The target was a bacterial nucleotidyltransferase.

Target sequence: MIIDITPLEKAVARLREGLIRYQQDTADTQIRDGLIQRFEFTYELSHKLLRRWLAATAASPDAIHALTFQDLIRVGNEQGLLRGDWTAWRSYREMRARTSHTYDEDTALQVVAGIPAFLNEAEYLYGKLAERLR

Starting binder: QLSDEEKFAYSIFDIFLEDFEYEGKKFGSKKGKHWFIKRIMKYLKLFFNDEEVLEFFEKFFKKI

Backbone model:
């Protein structure tokens, strides 16, 4: 079975880079919006690769594809792929939902405040997937 | 024969291909394809300039 996780590796690296840059100049809204875009991509990629991995290793891939997001997180956590539980991932989903449309500055600040925790989770997921693909 | 950059761009496309089927059903094939392509271009522009993104689309995505 071949699943390419290089995009997640690069996404995590770019998200970390964006966070560091943002922390050097928190008043620059262009840097902040770029950081949020990197969060969007890394979040979507994490979700897709987690489901793809679980489906590829499951007895019933169709059952994995049918899981709600909450159940997907539960299964991923049970298999040791995720550090955070549903409480953490619910907050990341809410952050992602807030960026789906035009957002004001208050929303942007709330989202970026949660990015460090999400970055740690995405790094954890990448590390576990890389370990399993060895 | 794909370069390392082209392989990376293609893997992003491949990972999100499931969304292509969903978006097509939601908005009809033509509209769904449009929204999928817009999303992938948005993500590729996080790593590549506009010219490189267009090059990848000509190579990988036109036949969709």
């Amino acid at each position: 079975m071949i699943i390419d996780i290089t995009p997640l590796e690069k996404a995590v690296a770019r998200l970390r880079e964006g966070l560091i840059r943002y922390q050097q100049d928190t008043a620059d809204t262009q840097i902040r919006d770029g950081l949020i875009q990197r969060f969007e991509f890394t979040y979507e990629l994490s979700h897709k690769l987690l489901r793809r991995w679980l489906a590829a290793t499951a007895a019933s891939p169709d059952a994995i594809h049918a899981l709600t997001f909450q159940d997907l997180i539960r299964v991923g956590n049970e298999q040791g792929l995720l550090r955070g539980d549903w409480t953490a991932w619910r907050s990341y989903r809410e952050m992602r939902a807030r960026t789906s449309h035009t957002y004001d500055e208050d929303t942007a600040l709330q989202v970026v405040a949660g990015i460090p925790a999400f970055l740690n989770e995405a790094e954890y997921l990448y590390g576990k997937l890389a370990e399993r693909l060895r | 024969q794909l370069s390392d950059e082209e392989k990376f761009a293609y893997s992003i496309f491949d990972i999100f291909l499931e969304d292509f089927e969903y978006e097509g059903k939601k908005f009809g094939s033509k509209k769904g394809k449009h929204w999928f392509i817009k999303r992938i271009m948005k993500y590729l522009k996080l790593f590549f300039n506009d010219e490189e993104v267009l090059e990848f689309f000509e190579k990988f995505f036109k036949k969709i």

All structures and changes in binding described here were predicted by a computational model, and none was measured.

## Trial 1: F16Q

What F16Q produced was much weaker predicted binding than the starting design, which served as the first baseline. F16, in the binder's first helix, had rested against target F41, E44, L45 and K48. With glutamine there, no reliable bound structure emerged. A polar amide was probably a poor cover for the nonpolar F41 and L45.

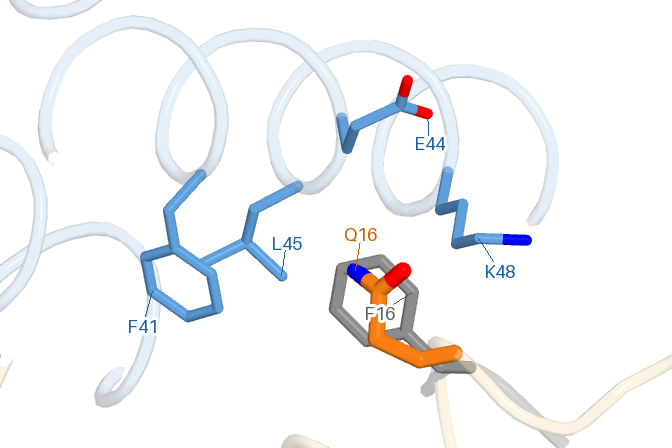
F16Q beside target F41, E44, L45 and K48, with the old side chain gray, the new one orange and the target's residues blue. The close-ups each come from a single predicted structure, whose polar contacts are dashed; the text follows the consensus of the predictions, so the two can differ.

## Trial 2: F8D

Set against the baseline, the F8D variant was predicted to bind far less well. Binder F8, also in the first helix, had lain over target T6, P7 and K10, and the variant could not be placed with confidence. Aspartate might in principle pair with lysine, but it offers little nonpolar surface to a proline ring.

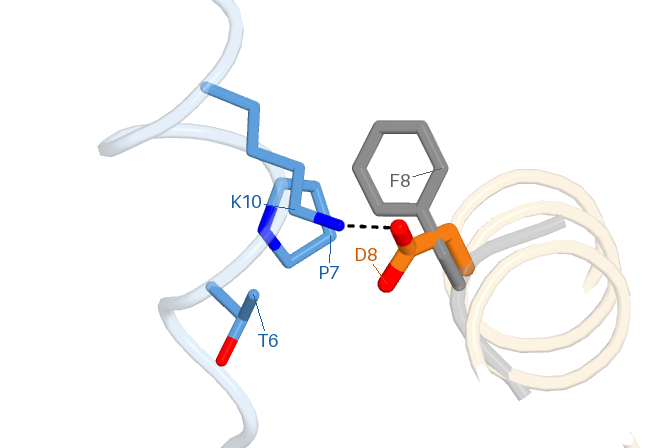
F8D with target T6, P7 and K10.

## Trial 3: D14N and K42R

D14N with K42R was predicted to roughly preserve affinity. Binder position 14 exchanged its salt bridge to target R52 for a backbone hydrogen bond. In the second helix, arginine maintained the salt bridge that lysine had made to target E40. Elsewhere, binder Y43 gained a hydrogen bond to target E40, while binder R39 approached the like-charged target R96. Neither substitution was kept.

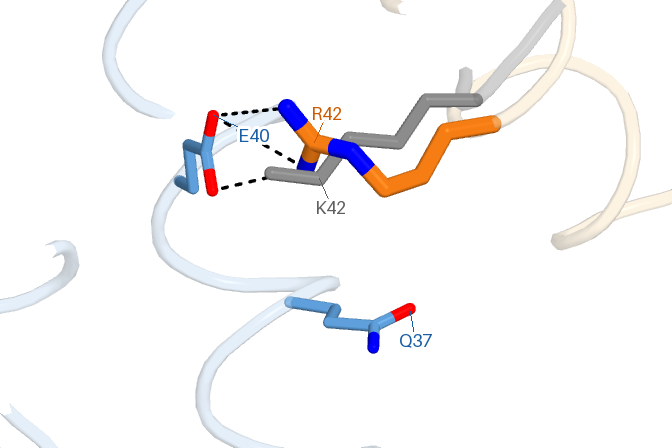
K42R with target Q37 and E40.

## Trial 4: L46I

L46I, placed in the baseline, shifted predicted binding favorably. In the binder's second helix, leucine had touched target R38 and F41 and made a backbone hydrogen bond to R14. Isoleucine retained all of this and also packed against target R14 and Q37. Nearby, binder K42 gained contact with target Q37, and binder Y43 with target E40.

Isoleucine branches closer to the backbone than leucine, and that shape apparently seated this stretch of helix more snugly. This variant became the baseline.

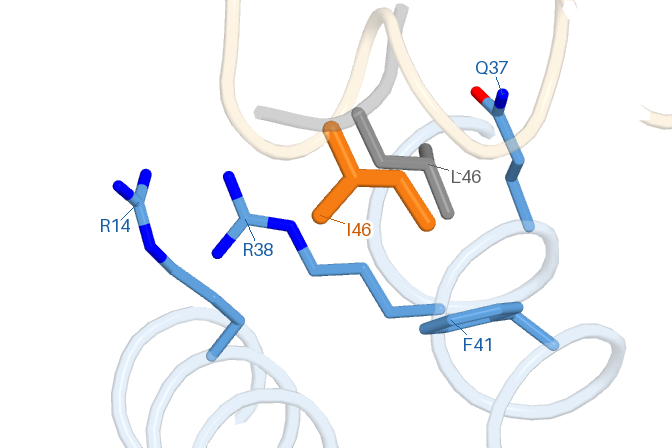
L46I among target R14, Q37, R38 and F41.

## Trial 5: F16M and F47W

With F16M and F47W adopted together, the target was predicted to be held far more weakly, and no dependable pose was found. Both original phenylalanines had touched target F41, with binder F47 also reaching target K10 and R14. Methionine lacks a flat ring and tryptophan needs more room, so either could have spoiled the fit despite being hydrophobic.

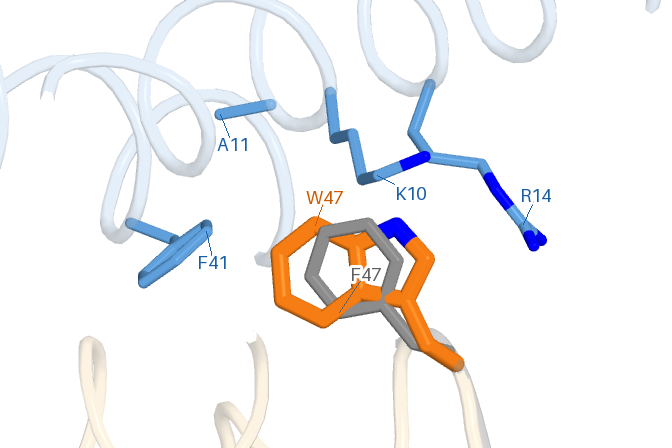
F47W, laid onto the earlier design's pose, with target K10, A11, R14 and F41.

## Trial 6: D19W and Y43W

When D19W and Y43W were introduced, predicted binding weakened sharply. Binder D19 had formed a salt bridge with target K48, although it also sat near the like-charged E44. Binder Y43 had leaned on target E40 and F41. The variant gave no trustworthy complex, and the lost charge pair could not be separated from the added bulk as a cause.

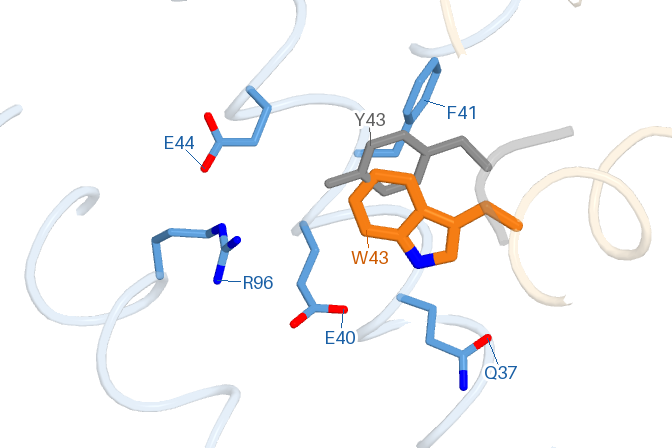
Y43W with target Q37, E40, F41, E44 and R96.

## Trial 7: D14N

D14N alone produced essentially unaltered predicted binding. In this baseline, binder D14 made both a salt bridge and a backbone hydrogen bond to target R52. Asparagine, similar in shape but neutral, kept only the hydrogen bond, and binder S11 gained one to target D4. The charge at position 14 therefore seemed dispensable. The baseline was retained.

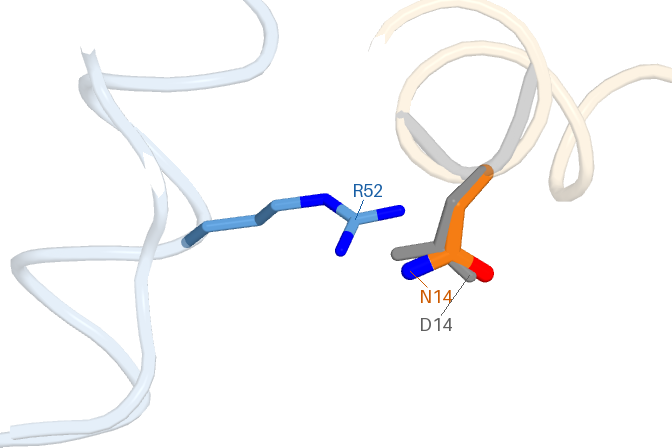
D14N with target R52.

## Trial 8: K30L

In predicted binding, the K30L variant proved indistinguishable from the baseline and was not kept. Neither side chain at this position in the binder's second helix made lasting contact with the target. Elsewhere, binder S11 hydrogen-bonded to target D4, binder E18 paired with target R52, and binder D19 packed against target K48. These additions brought no evident benefit.

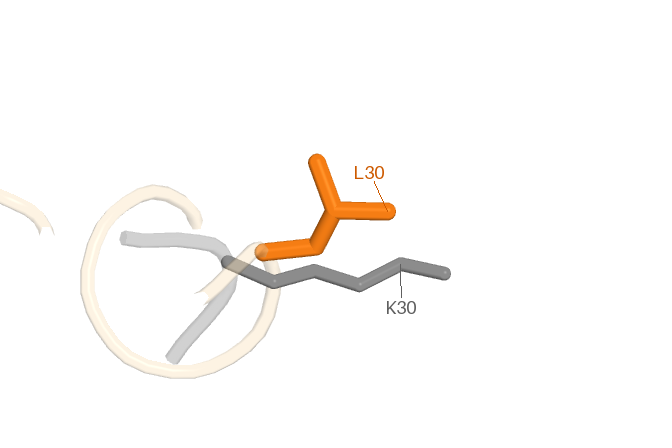
K30L, with no target residue close enough to be drawn.

## Trial 9: F16Q and Y43D

F16Q with Y43D was predicted to reduce affinity greatly, leaving no credible bound arrangement. The pair removed aromatic rings that had met target F41 from both binder helices, and it put a negative charge at a position bordering target E40. Since F16Q had already been very damaging alone, the trial said little about Y43D itself.

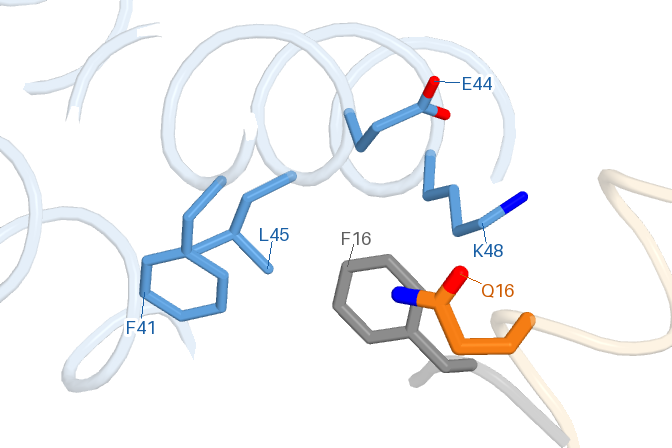
F16Q, laid onto the earlier design's pose, with target F41, E44, L45 and K48.

## Trial 10: D19K and F47M

Placed in the baseline, D19K and F47M shifted predicted binding very unfavorably. Lysine reversed the charge of the binder residue that had paired with target K48. Methionine replaced the ring that had rested on target K10, R14 and F41. Repulsion and poorer packing were both plausible, but no well-defined pose was available to tell them apart.

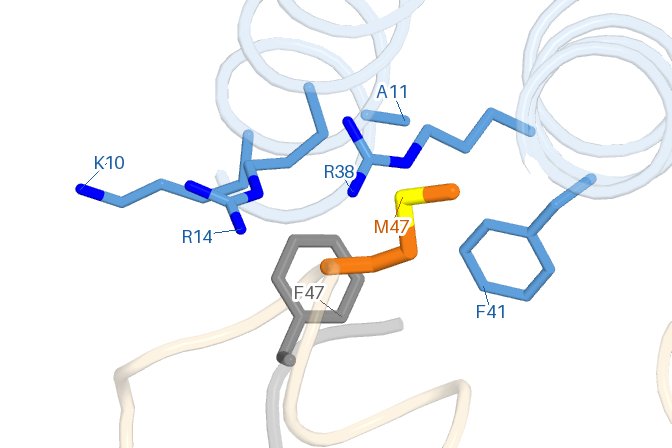
F47M with target K10, A11, R14, R38 and F41.

## Trial 11: I15F and F47L

With I15F and F47L adopted, the modelled hold on the target was much weaker. Phenylalanine at binder position 15 kept isoleucine's contacts with target P7, L45, K48 and L49, and added packing and a backbone hydrogen bond to R52. Leucine at position 47 still touched target K10 and F41 but no longer reached R14.

Binder I12 also lost target F41, and binder K42 lost its backbone hydrogen bond to target Q37. The larger residue may have pushed the helices out of position, or the smaller one may have left a gap.

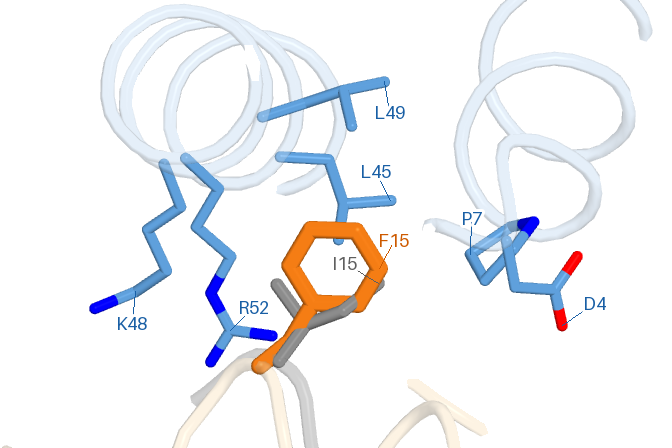
I15F with target D4, P7, L45, K48, L49 and R52.

## Trial 12: D14Q and Y43V

Introducing D14Q and Y43V made predicted binding far weaker, with no convincing pose. Binder D14 had engaged target R52, and binder Y43 had covered target E40 and F41. Because position 14 had tolerated a neutral asparagine, suspicion fell mainly on shrinking tyrosine to valine. Glutamine is longer than asparagine, however, and could also have contributed.

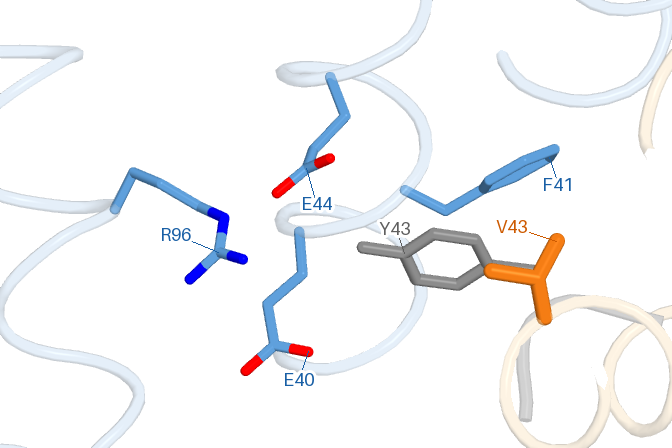
Y43V with target E40, F41, E44 and R96.

## Trial 13: F16H

What F16H produced was a steep fall in predicted binding, and the binder could not be positioned reliably. Histidine keeps a flat aromatic ring, but a smaller and more polar one. Together with F16Q, this suggested that the patch formed by target F41, E44, L45 and K48 favored a broad nonpolar face, and that aromaticity alone was insufficient.

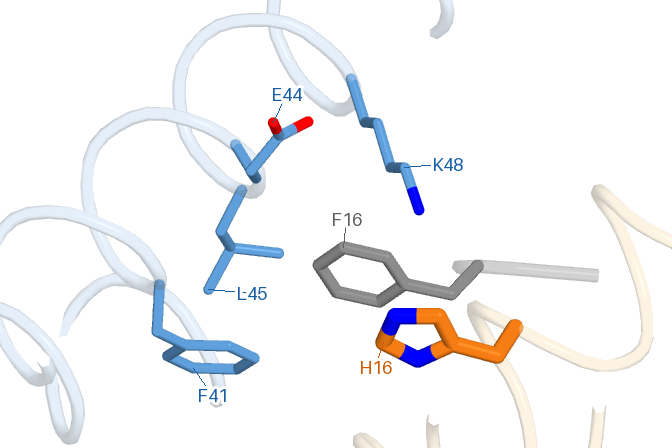
F16H with target F41, E44, L45 and K48.

## Trial 14: F8W and D19Q

Against the baseline, the variant carrying F8W and D19Q was far inferior in predicted binding. Tryptophan at binder position 8 kept the contacts with target P7 and K10 and added T6. Glutamine at position 19 touched target K48 without a salt bridge, and it removed the like-charge pairing with target E44. The lost bridge or an awkward fit of tryptophan may have mattered, but the contacts did not readily explain so large a drop.

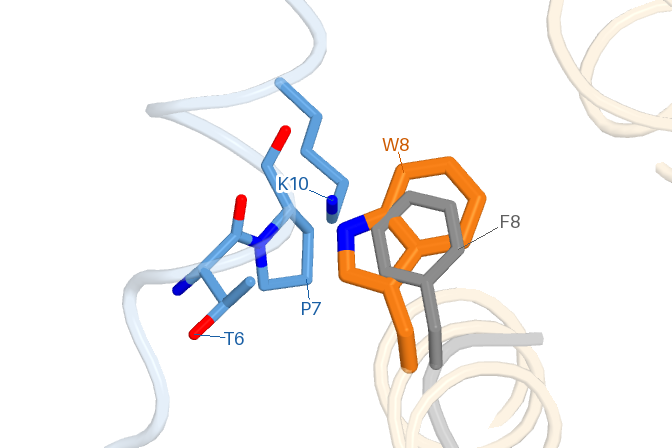
F8W with target T6, P7 and K10.

## Trial 15: S11T

S11T was predicted to leave affinity about the same. Binder S11 had only grazed target D4, in a loop, and P7, in a helix. Threonine, with its extra methyl group, packed against both and hydrogen-bonded to D4. This spot apparently had room for a slightly larger residue but offered little in return, and serine stayed.

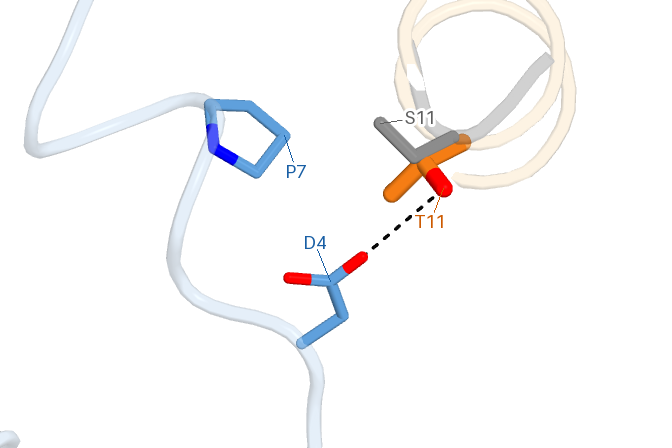
S11T with target D4 and P7.

## Trial 16: I12F

I12F, placed in the baseline, moved predicted binding strongly downward. Binder I12 had spanned target P7 and F41, whereas phenylalanine touched only F41. Binder Y43 also lost its packing against target E40. The ring was probably too bulky for this space and disturbed the neighboring helix.

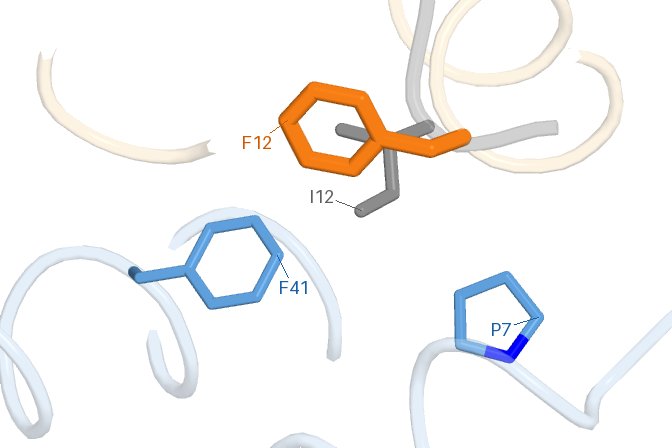
I12F with target P7 and F41.

## Trial 17: I12V and D50P

With I12V and D50P adopted, the target was predicted to be held more tightly. Valine at binder position 12 preserved the contacts with target P7 and F41 using a smaller side chain. Position 50, in the third helix, had no persistent target contact before or after. Binder S11, E18 and D19 gained the same interactions as with K30L, where they had brought no benefit, so these were a doubtful explanation.

Valine may have eased a tight fit, or proline may have stiffened the binder's backbone. Neither was tested alone, and both entered the new baseline.

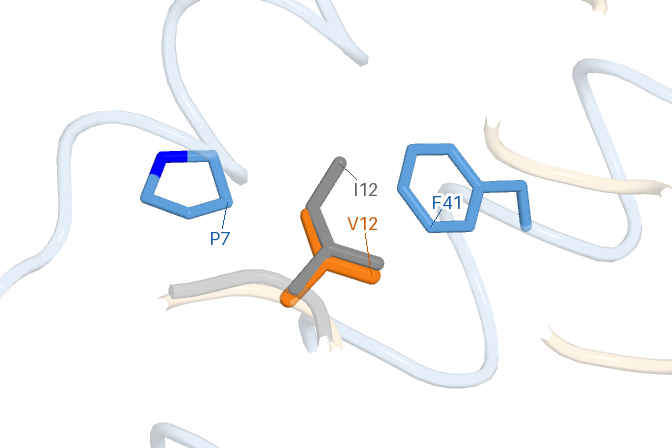
I12V with target P7 and F41.

## Trial 18: I15R and K42N

Once I15R and K42N were introduced, predicted binding dropped severely and no pose could be trusted. Binder I15 had nestled among target P7, L45, K48 and L49, a largely nonpolar site where arginine would also meet a like charge. Asparagine could not reproduce the salt bridge from binder K42 to target E40. Either change could have been responsible.

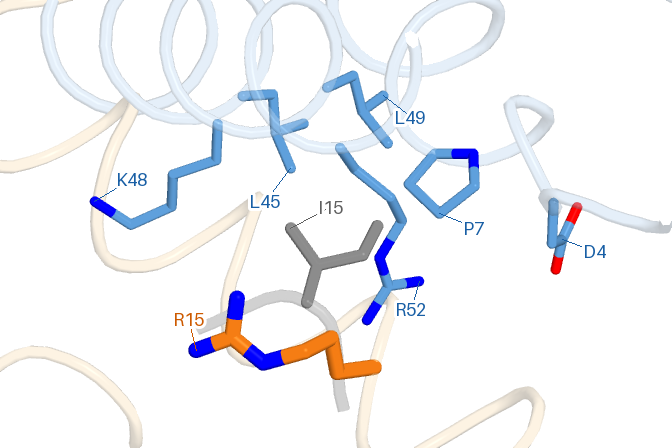
I15R, laid onto the earlier design's pose, with target D4, P7, L45, K48, L49 and R52.

## Trial 19: S11Y and E18D

S11Y with E18D produced weaker predicted binding. Binder S11 had hydrogen-bonded to target D4, while tyrosine bonded to that residue's backbone and packed on D4 and P7. Shortening binder E18 to aspartate removed its salt bridge to target R52.

Binder F47 gained contact with target A11, but binder V12, D19 and Y22 lost their links to target P7, R51 and H65, respectively. These scattered changes suggested a shift of the first helix, though neither substitution could be singled out. The baseline stood.

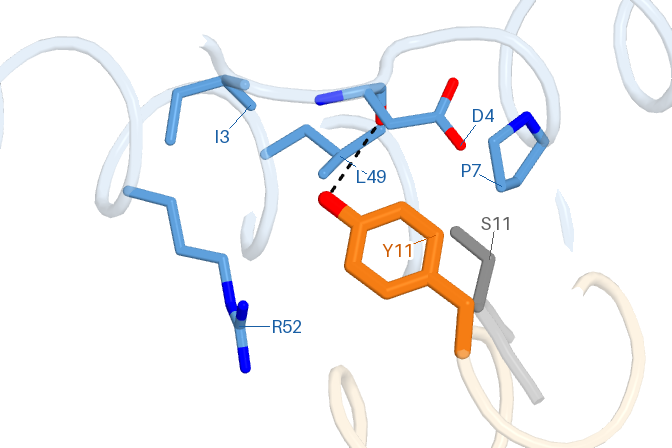
S11Y with target I3, D4, P7, L49 and R52.

## The resulting design

The best design came from trial 17 and carried I12V, L46I and D50P. It had a confidently modelled interface and was predicted to bind far better than the starting design.

Final binder: QLSDEEKFAYSVFDIFLEDFEYEGKKFGSKKGKHWFIKRIMKYLKIFFNPEEVLEFFEKFFKKI

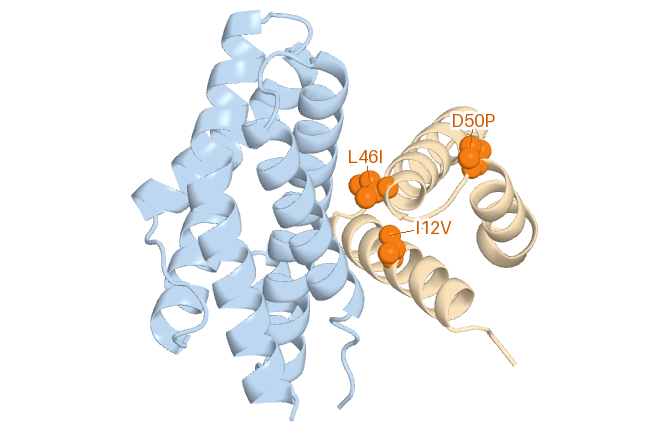
The whole final complex, with the target pale blue, the binder pale orange and the side chains that differ from the start as orange spheres.

The predictions favored a closely fitted nonpolar core around target F41, supplied by binder V12, F16, Y43, I46 and F47. Beside it, binder F8 covered target P7 and K10, and binder I15 met target P7, L45, K48 and L49. The clearest preferences were for phenylalanine over polar residues at positions 8 and 16, for a compact branched side chain at 12, and for isoleucine over leucine at 46. Keeping I15, Y43 and F47 was also favored, although they were only ever changed alongside other residues.

Around that core, the favored design set acidic binder residues D14, E18 and D19 against target K48, R51 and R52, and a positive side chain at 42 against target E40. The charge at 14 appeared optional, arginine seemed acceptable at 42, and position 11 took serine or threonine. Every variant that removed the acid at 19 fared poorly, though each carried a second substitution.

The predictions argued against putting polar or charged groups on the nonpolar patches, and against enlarging core residues simply to add contacts. For this target, they favored side chains whose shape matched the space available.